A valine in a strand of bacterial adenylosuccinate synthetase does double duty at this site: its backbone offers hydrogen bonds to a partner strand, and its side chain offers a hydrophobic surface. The partner here is a 63-residue minibinder. All structures and outcomes are computed rather than measured, so read every effect on binding as a prediction.

Target sequence: MIISVKSKSLSNVCTSIDEVLGVAKAYTTRVGGGPFPTELEDATGEMLREHGGEYGATTGRARRCGWLDLIVLKHAVRVNGLTGLVITKLDVLDGLDGVSVCVGYRYGGKVLTEFPKEMTILEQCQPVYEQFDGWRGTAGVRDFQKLPDNAKAYLKMIEERLNVPIVIVSTGQDRDDTVFLKDLR

Starting binder: QDLLFSPDAKELVEEYVEEFRKSDDDYKTVETDEYTIELEKNDEGIYVNFEEDDFGLLFIFNR

In silico complex, binder last:
């Protein structure tokens, strides 16, 4: 899905625009192998895969699916210098009773809040979850005011925990199924 | 490690943008085993969606 983003900053029409937006689903997927602390191998993971269409476009291979991982995202914010976030496939989470979000990694007797540098540590991490109430009715929404309160709370939590604004939310496969929260500079 | 976890992603994208800027195309897709890059020209600039595994970057350059 291509997300069209427009800058309305007066300086950006005549100069290079150096916005770097992180584009993340409202949940986590992986194509490759390797440690995936929030991976779901149960009915919920299968629901994410089915509803999200989480199969390779040409290969048809199933993607690994799981809950959102703020530790990975916080690392991505830092190393890429993200100036904002685009959250996609929020509609895939519609209808769940609750949504879990990984806010830390349990490793030994400690809870890590930073992404570990070594793969061997990551392999032994267990996700620490916070629970959020579920919602219905984000699919096809194009106006922020029409998003359910619980979906807004979920988005606000992501924004607050990562300390980076969410500027766009995608709510469907149609490129017009897009909620704009902030103009880009 | 993945390009999304290092600053090298922007450098790679910039190389594709320079070629794309010189072309007459309004849209281009590059797919590899490791990443996908989608480039689009419009009146506001050049928008680049870089996707690797679970995460994406959206870059915005002048046309």
């Amino acid at each position: 899905m291509i997300i069209s983003v427009k800058s309305k900053s007066l300086s950006n029409v005549c100069t290079s625009i150096d916005e770097v937006l992180g584009v993340a689903k409202a949940y986590t997927t992986r194509v490759g192998g390797g440690p995936f602390p929030t991976e779901l191998e149960d009915a919920t993971g299968e629901m994410l895969r089915e509803h999200g269409g989480e199969y390779g476009a040409t290969t048809g291979r199933a993607r690994r699916c799981g809950w959102l991982d703020l530790i990975v995202l916080k690392h991505a914010v830092r190393v890429n210098g993200l100036t904002g976030l685009v959250i996609t496939k929020l509609d895939v989470l519609d209808g769940l009773d609750g949504v879990s979000v990984c806010v830390g990694y349990r490793y030994g007797g400690k809870v890590l809040t930073e992404f570990p540098k070594e793969m061997t540590i990551l392999e032994q991490c267990q996700p620490v979850y916070e629970q959020f109430d579920g919602w219905r009715g984000t699919a096809g929404v194009r106006d922020f005011q029409k998003l359910p309160d619980n979906a807004k709370a979920y988005l606000k939590m992501i924004e607050e925990r990562l300390n980076v604004p969410i500027v766009i939310v995608s709510t469907g496969q149609d490129r017009d199924d897009t909620v704009f929260l902030k103009d880009l500079r | 490690q993945d390009l999304l976890f290092s600053p090298d992603a922007k450098e790679l994208v910039e190389e594709y943008v320079e070629e794309f800027r010189k072309s007459d195309d309004d849209y281009k897709t590059v797919e590899t085993d490791e990443y996908t890059i989608e480039l689009e020209k419009n009146d506001e600039g050049i928008y680049v969606n870089f996707e690797e595994d679970d995460f994406g970057l959206l870059f915005i350059f002048n046309r």

At the start, the binder's fourth strand pairs with the target, G56 with target V23 and L58 with target L21. Binder F55 rests against target V23, A24, L73 and A76. Just before it, binder D53 and D54 reach the target's T29 to V31 segment, while binder L4 and F5 meet the target helix bearing H75 and N80. Each candidate carries edits to the incumbent, the best binder so far.

What does E38D, in the binder's second strand, do? Predicted affinity is about the same, and the incumbent stays. E38 only grazes target M1 and I2, and the shorter aspartate has no steady contact, so there is probably little to lose here.

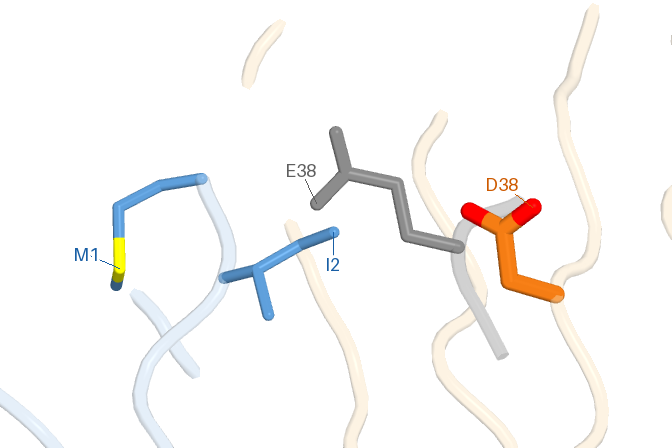
E38D near target M1 and I2, with the old side chain gray, the new one orange and target residues blue. These views use one predicted model apiece and draw its polar contacts as dashes; the discussion ignores those that don't recur across predictions.

How does D54S fare in the loop before the fourth strand? It is predicted to improve binding and is carried forward. Serine keeps the aspartate's hydrogen bond to target T29, adds one to that residue's backbone and packs against it. Binder D53 also gains packing on target V31. A small, neutral hydroxyl plausibly fits closer to the target backbone than a carboxylate can.

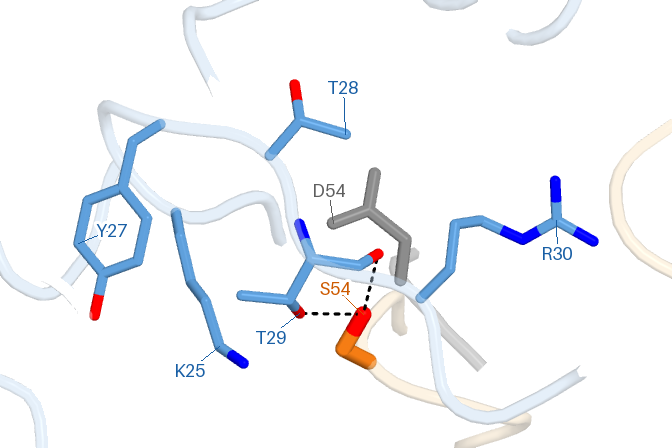
D54S among target K25, Y27, T28, T29 and R30.

What follows from L4R+E38Y+L58V? Predicted affinity is far lower, and no reliable bound arrangement emerges. In the incumbent, the L4 backbone bonds to target N80, E38 has no steady partner, and L58 covers target I3 and L21 while pairing with the latter. Valine may be too short for that patch, but any of the three edits could be responsible.

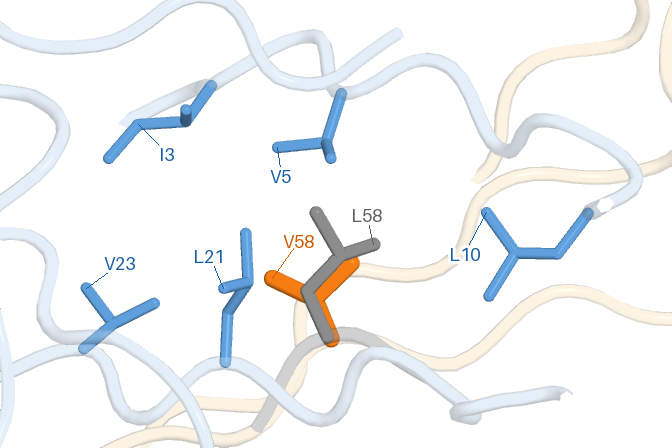
L58V beside target I3, V5, L10, L21 and V23.

Where does D33E+E51M leave the binder? The pair is predicted to impair binding. Loop position 33 has no steady contact either way. In the third strand, M51 trades a glancing touch on target M1 for packing on V23. Binder S54 and E38 gain contacts too, but D53 loses its packing on target V31, and F59 on target V20. This mixed exchange does not clearly explain the decline.

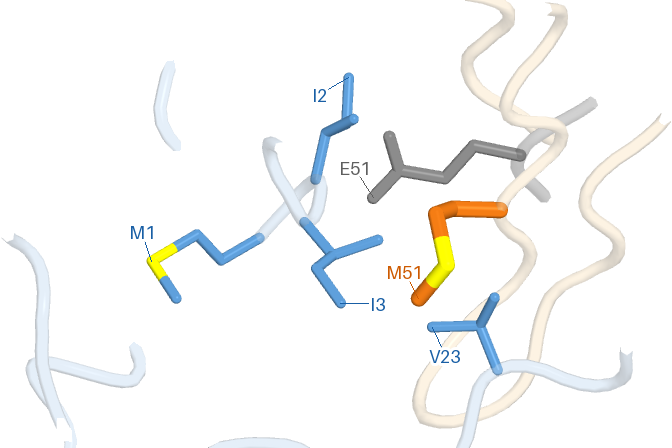
E51M with target M1, I2, I3 and V23.

What about S6I, in the first helix? Predicted affinity is lower. Serine lightly touches target V79 and N80, whereas isoleucine finds no lasting contact. The likely cost is a hydrophobic side chain with nowhere to bury itself in this pose.

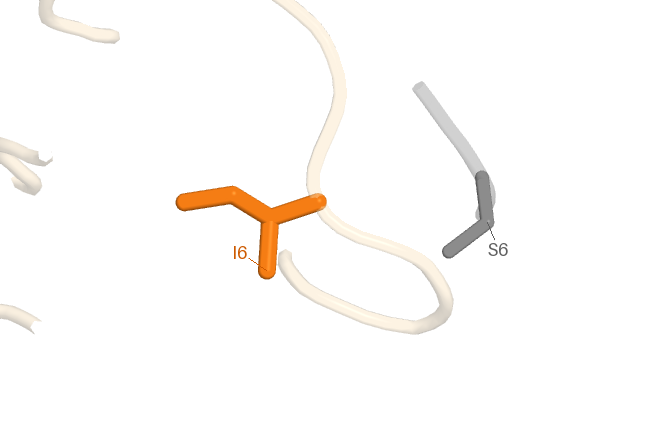
S6I, with the old binder laid onto the new pose.

How does E38R+I60Y compare with the incumbent? This candidate is predicted to impair binding, and its placement is uncertain. E38 has no steady contact to lose, but I60, in the fourth strand, pairs with the backbones of target D18 and E19. A bulky tyrosine might disturb that pairing, though the charge reversal at 38 could also matter.

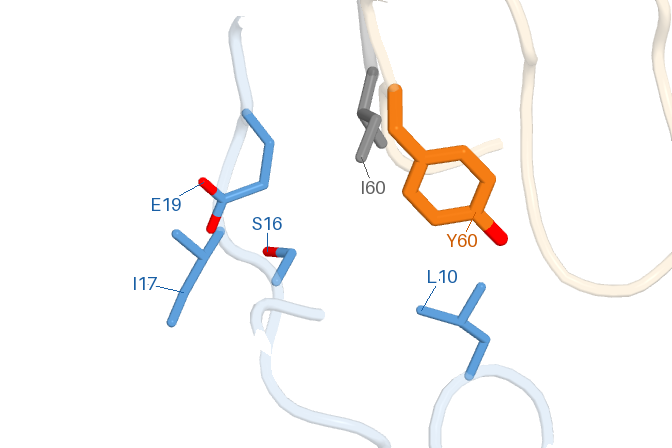
I60Y near target L10, S16, I17 and E19.

What happens with L4I+F5T+L58S? Predicted affinity is far lower, with no dependable pose. The incumbent's L4 bonds to target N80, its F5 lies on target V72 and H75, and its L58 on target I3 and L21. Small polar residues at 5 and 58 presumably strip hydrophobic packing from two patches at once.

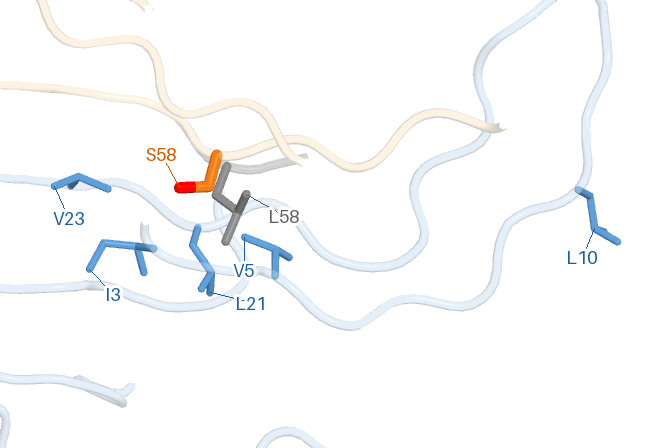
L58S beside target I3, V5, L10, L21 and V23.

What is the effect of L3I+R21K+N62R? Predicted affinity is higher, and this candidate becomes the incumbent. At the end of the fourth strand, N62 only packs on target I17. R62 instead forms a salt bridge with target E19, packs on and bonds to D18, and bonds to the backbone of L184. A long cationic side chain seems well suited to this acidic pair. Credit may be shared, however: the pose shifts, binder K21 reaches target V13, I3 brushes target N80, and F61 settles on target S16.

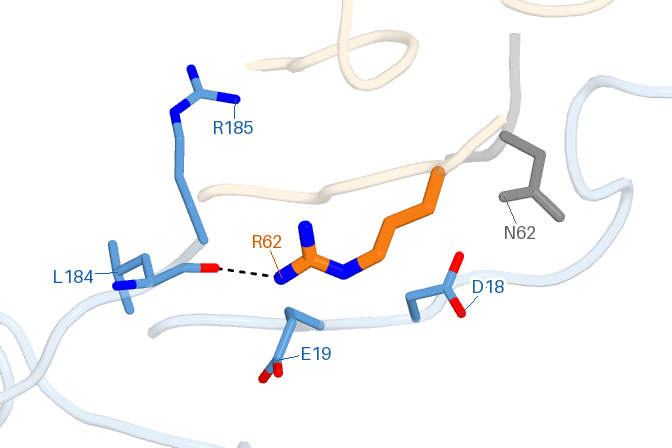
N62R with target D18, E19, L184 and R185, the old binder laid onto the new pose.

How does S6I+L57F do on this background? It is predicted to improve binding, and both edits are kept. In the fourth strand, F57 extends leucine's contact with target N80 to V20 and L82. I6 now packs on target V20 and N80 as well, and bonds to N80 through its backbone. As the pose shifts, binder D33 reaches the target's G56 to T58 loop. Since S6I alone fares worse earlier, isoleucine may need the neighboring ring or the altered pose to find a seat.

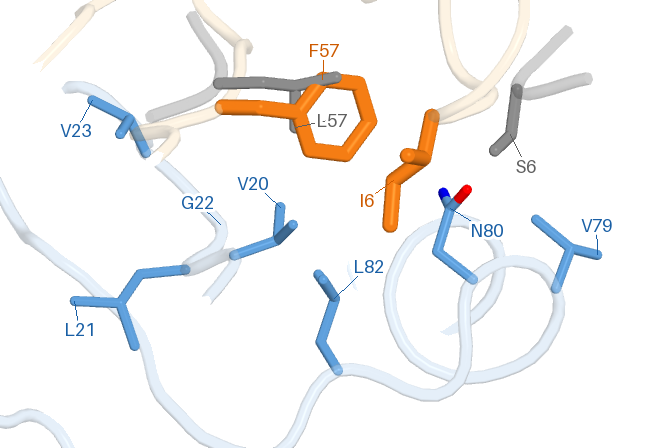
L57F and S6I by target V20 to V23, V79, N80 and L82.

What comes of E40S+E51M+D53G? Predicted affinity is higher, making this the new incumbent. Position 40 still only skims target R175, and position 51 still packs on target V23, now with a hydrophobic side chain. G53 gives up the aspartate's contacts with target T29, R30 and V31 but keeps its backbone bond to K25, and binder S54 gains backbone pairing with target T29. Glycine may let the loop settle more closely, and methionine may suit valine better than a charge does, but neither edit is tested alone.

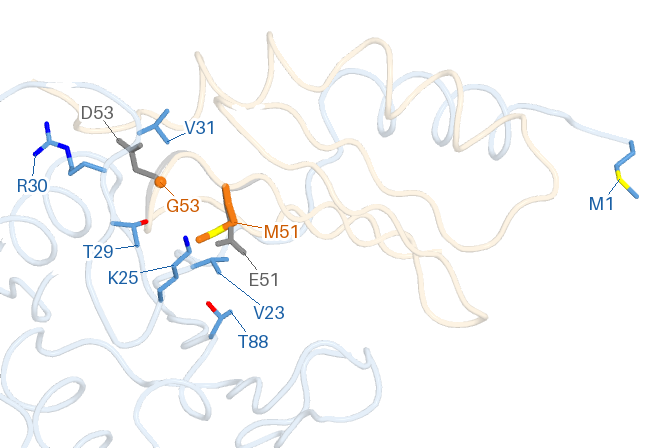
D53G and E51M with target residues including V23, K25, T29, R30 and V31.

How does the binder respond to D2S+E38T+G45R? Predicted affinity is far lower, and the binder cannot be placed with confidence. Beforehand, D2 just brushes target R30, E38 just brushes target R175, and G45 has no steady contact, so the contacts do not explain the loss. One possibility is that the binder's fold needs glycine at this point in its third strand.

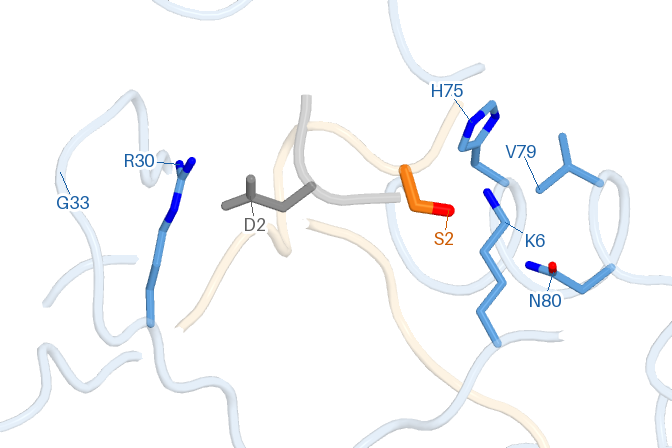
D2S with target K6, R30, G33, H75, V79 and N80.

And D2S by itself? Predicted affinity is essentially unchanged, and the edit is not kept. The faint contact with target R30 disappears, as does binder F5's packing on target V79. This points to E38T, G45R or the combination as the source of the previous loss.

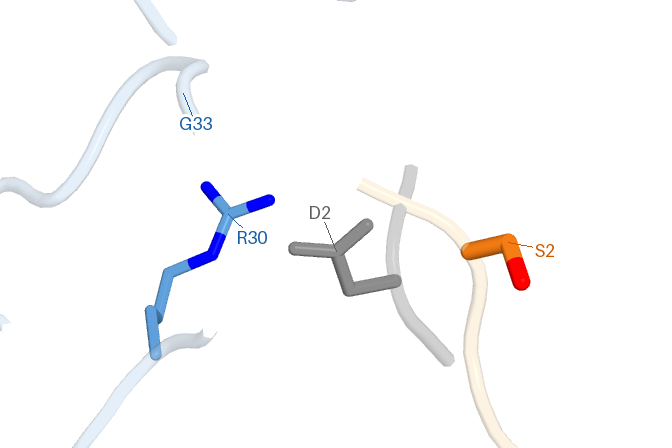
D2S near target R30 and G33.

What does S54D+F57L do? Restoring these two starting residues is predicted to impair binding severely. S54 nestles against target K25, T28 and T29, while D54, in a shifted pose, holds only target V31. L57 merely skims the V20, N80 and L82 surface of the target that phenylalanine covers, and binder I6 loses its packing on target V20 and its bond to N80. The result fits the earlier gains at both positions without separating their shares.

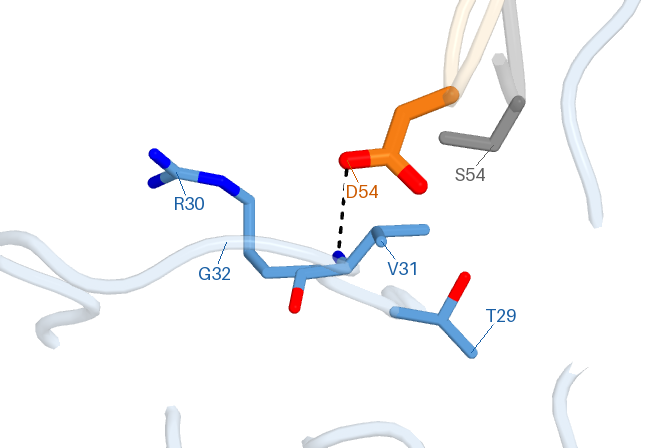
S54D with target T29, R30, V31 and G32, the old binder laid onto the new pose.

Where does Y27K+E34R+S54N land? Its predicted affinity is far lower. In the binder's first strand, K27 loses tyrosine's packing on target R175, and may be repelled by that arginine. R34 barely reaches target V31, on which E34 packs. N54 keeps the backbone pairing with target K25 and T29, but loses serine's packing on T29 and its side-chain bond to that backbone. Each loss could contribute.

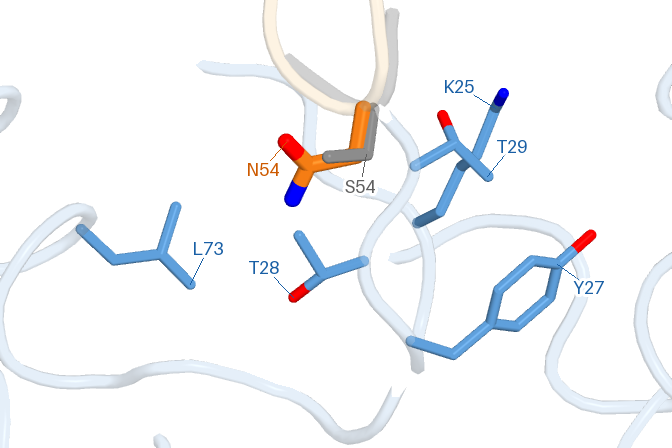
S54N among target K25, Y27, T28, T29 and L73.

How about E34N+I60L? Predicted binding holds about level, and the incumbent remains. N34 still packs on target V31. L60 keeps the backbone pairing with target E19, though it loses the packing there and the bond to D18. Apparently this end of the strand tolerates some loosening with a similarly sized aliphatic residue.

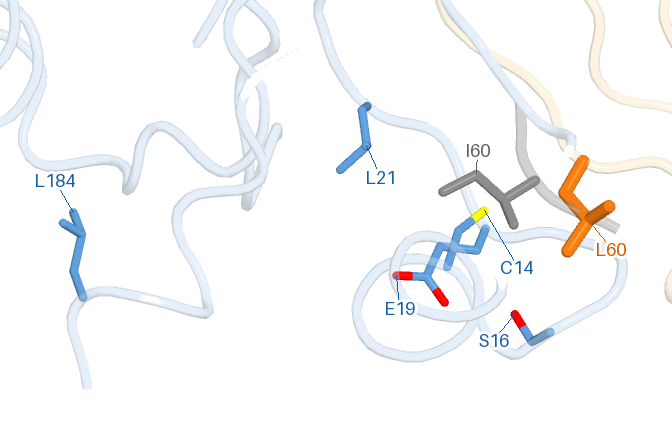
I60L near target C14, S16, E19, L21 and L184.

What results from E34I+E38Q+G53R? The trio is predicted to impair binding greatly, and the binder adopts a different pose. I34 loses target V31, Q38 loses a faint touch on target R175, and R53 exchanges glycine's backbone bond to target K25 for a brush with V31. Arginine may be too large for this loop, or unwelcome near the target's positive K25 and R30, although its effect is not isolated.

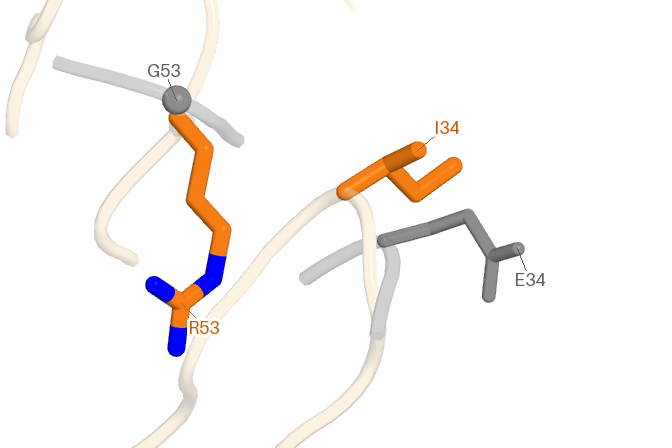
G53R and E34I, with the old binder laid onto the new pose.

How does L4K+K21P+Y27Q turn out? Predicted affinity is about the same, so the incumbent stays. K4 loses the backbone bond to target N80 but remains close by. Position 21 has no steady contact either way, and proline shows no clear cost despite its tendency to break helices. Q27 still packs on target R175, suggesting that this contact does not require a ring.

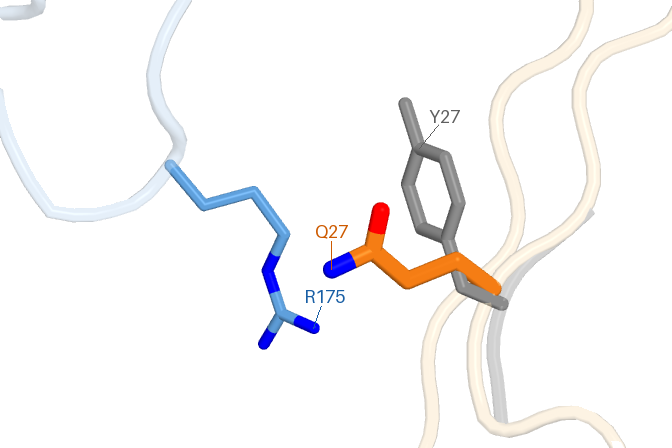
Y27Q beside target R175.

The best design is the candidate that adds E40S+E51M+D53G to D54S, L3I+R21K+N62R and S6I+L57F. Its predicted affinity is far higher than that of the starting binder, and its interface is modeled with confidence.

Final binder: QDILFIPDAKELVEEYVEEFKKSDDDYKTVETDEYTIELSKNDEGIYVNFMEGSFGFLFIFRR

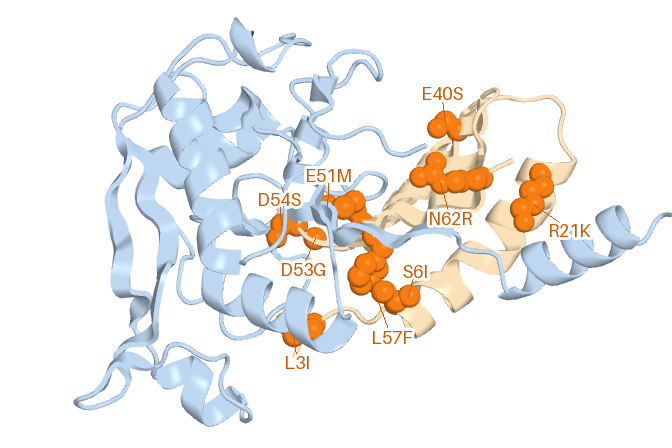
The whole final complex, with the target pale blue, the binder pale orange and side chains that differ from the start as orange spheres.

For this target, the predictions favor a binder strand that pairs with target D18 to V23 through positions 56, 58 and 60, with substantial hydrophobic side chains along it. Binder F55 covers target V23, L73 and A76, L58 lies on target L21, and F57 joins I6 over target V20 and N80. At one end of the strand they favor a small, uncharged loop against target K25 to T29, with glycine at 53 and serine at 54, the only gain traced to a single edit. At the other end they favor an arginine at 62, facing target D18 and E19. Binder D33 adds hydrogen bonds to the target's A57 to T59 loop, and either tyrosine or glutamine at 27 can meet target R175.

What to avoid is less certain, since it comes mostly from combined edits. The predictions disfavor aspartate or asparagine at binder position 54, smaller side chains at 5, 57 and 58, tyrosine at 60, lysine at 27, and arginine at 34 or in place of the glycines at 45 and 53.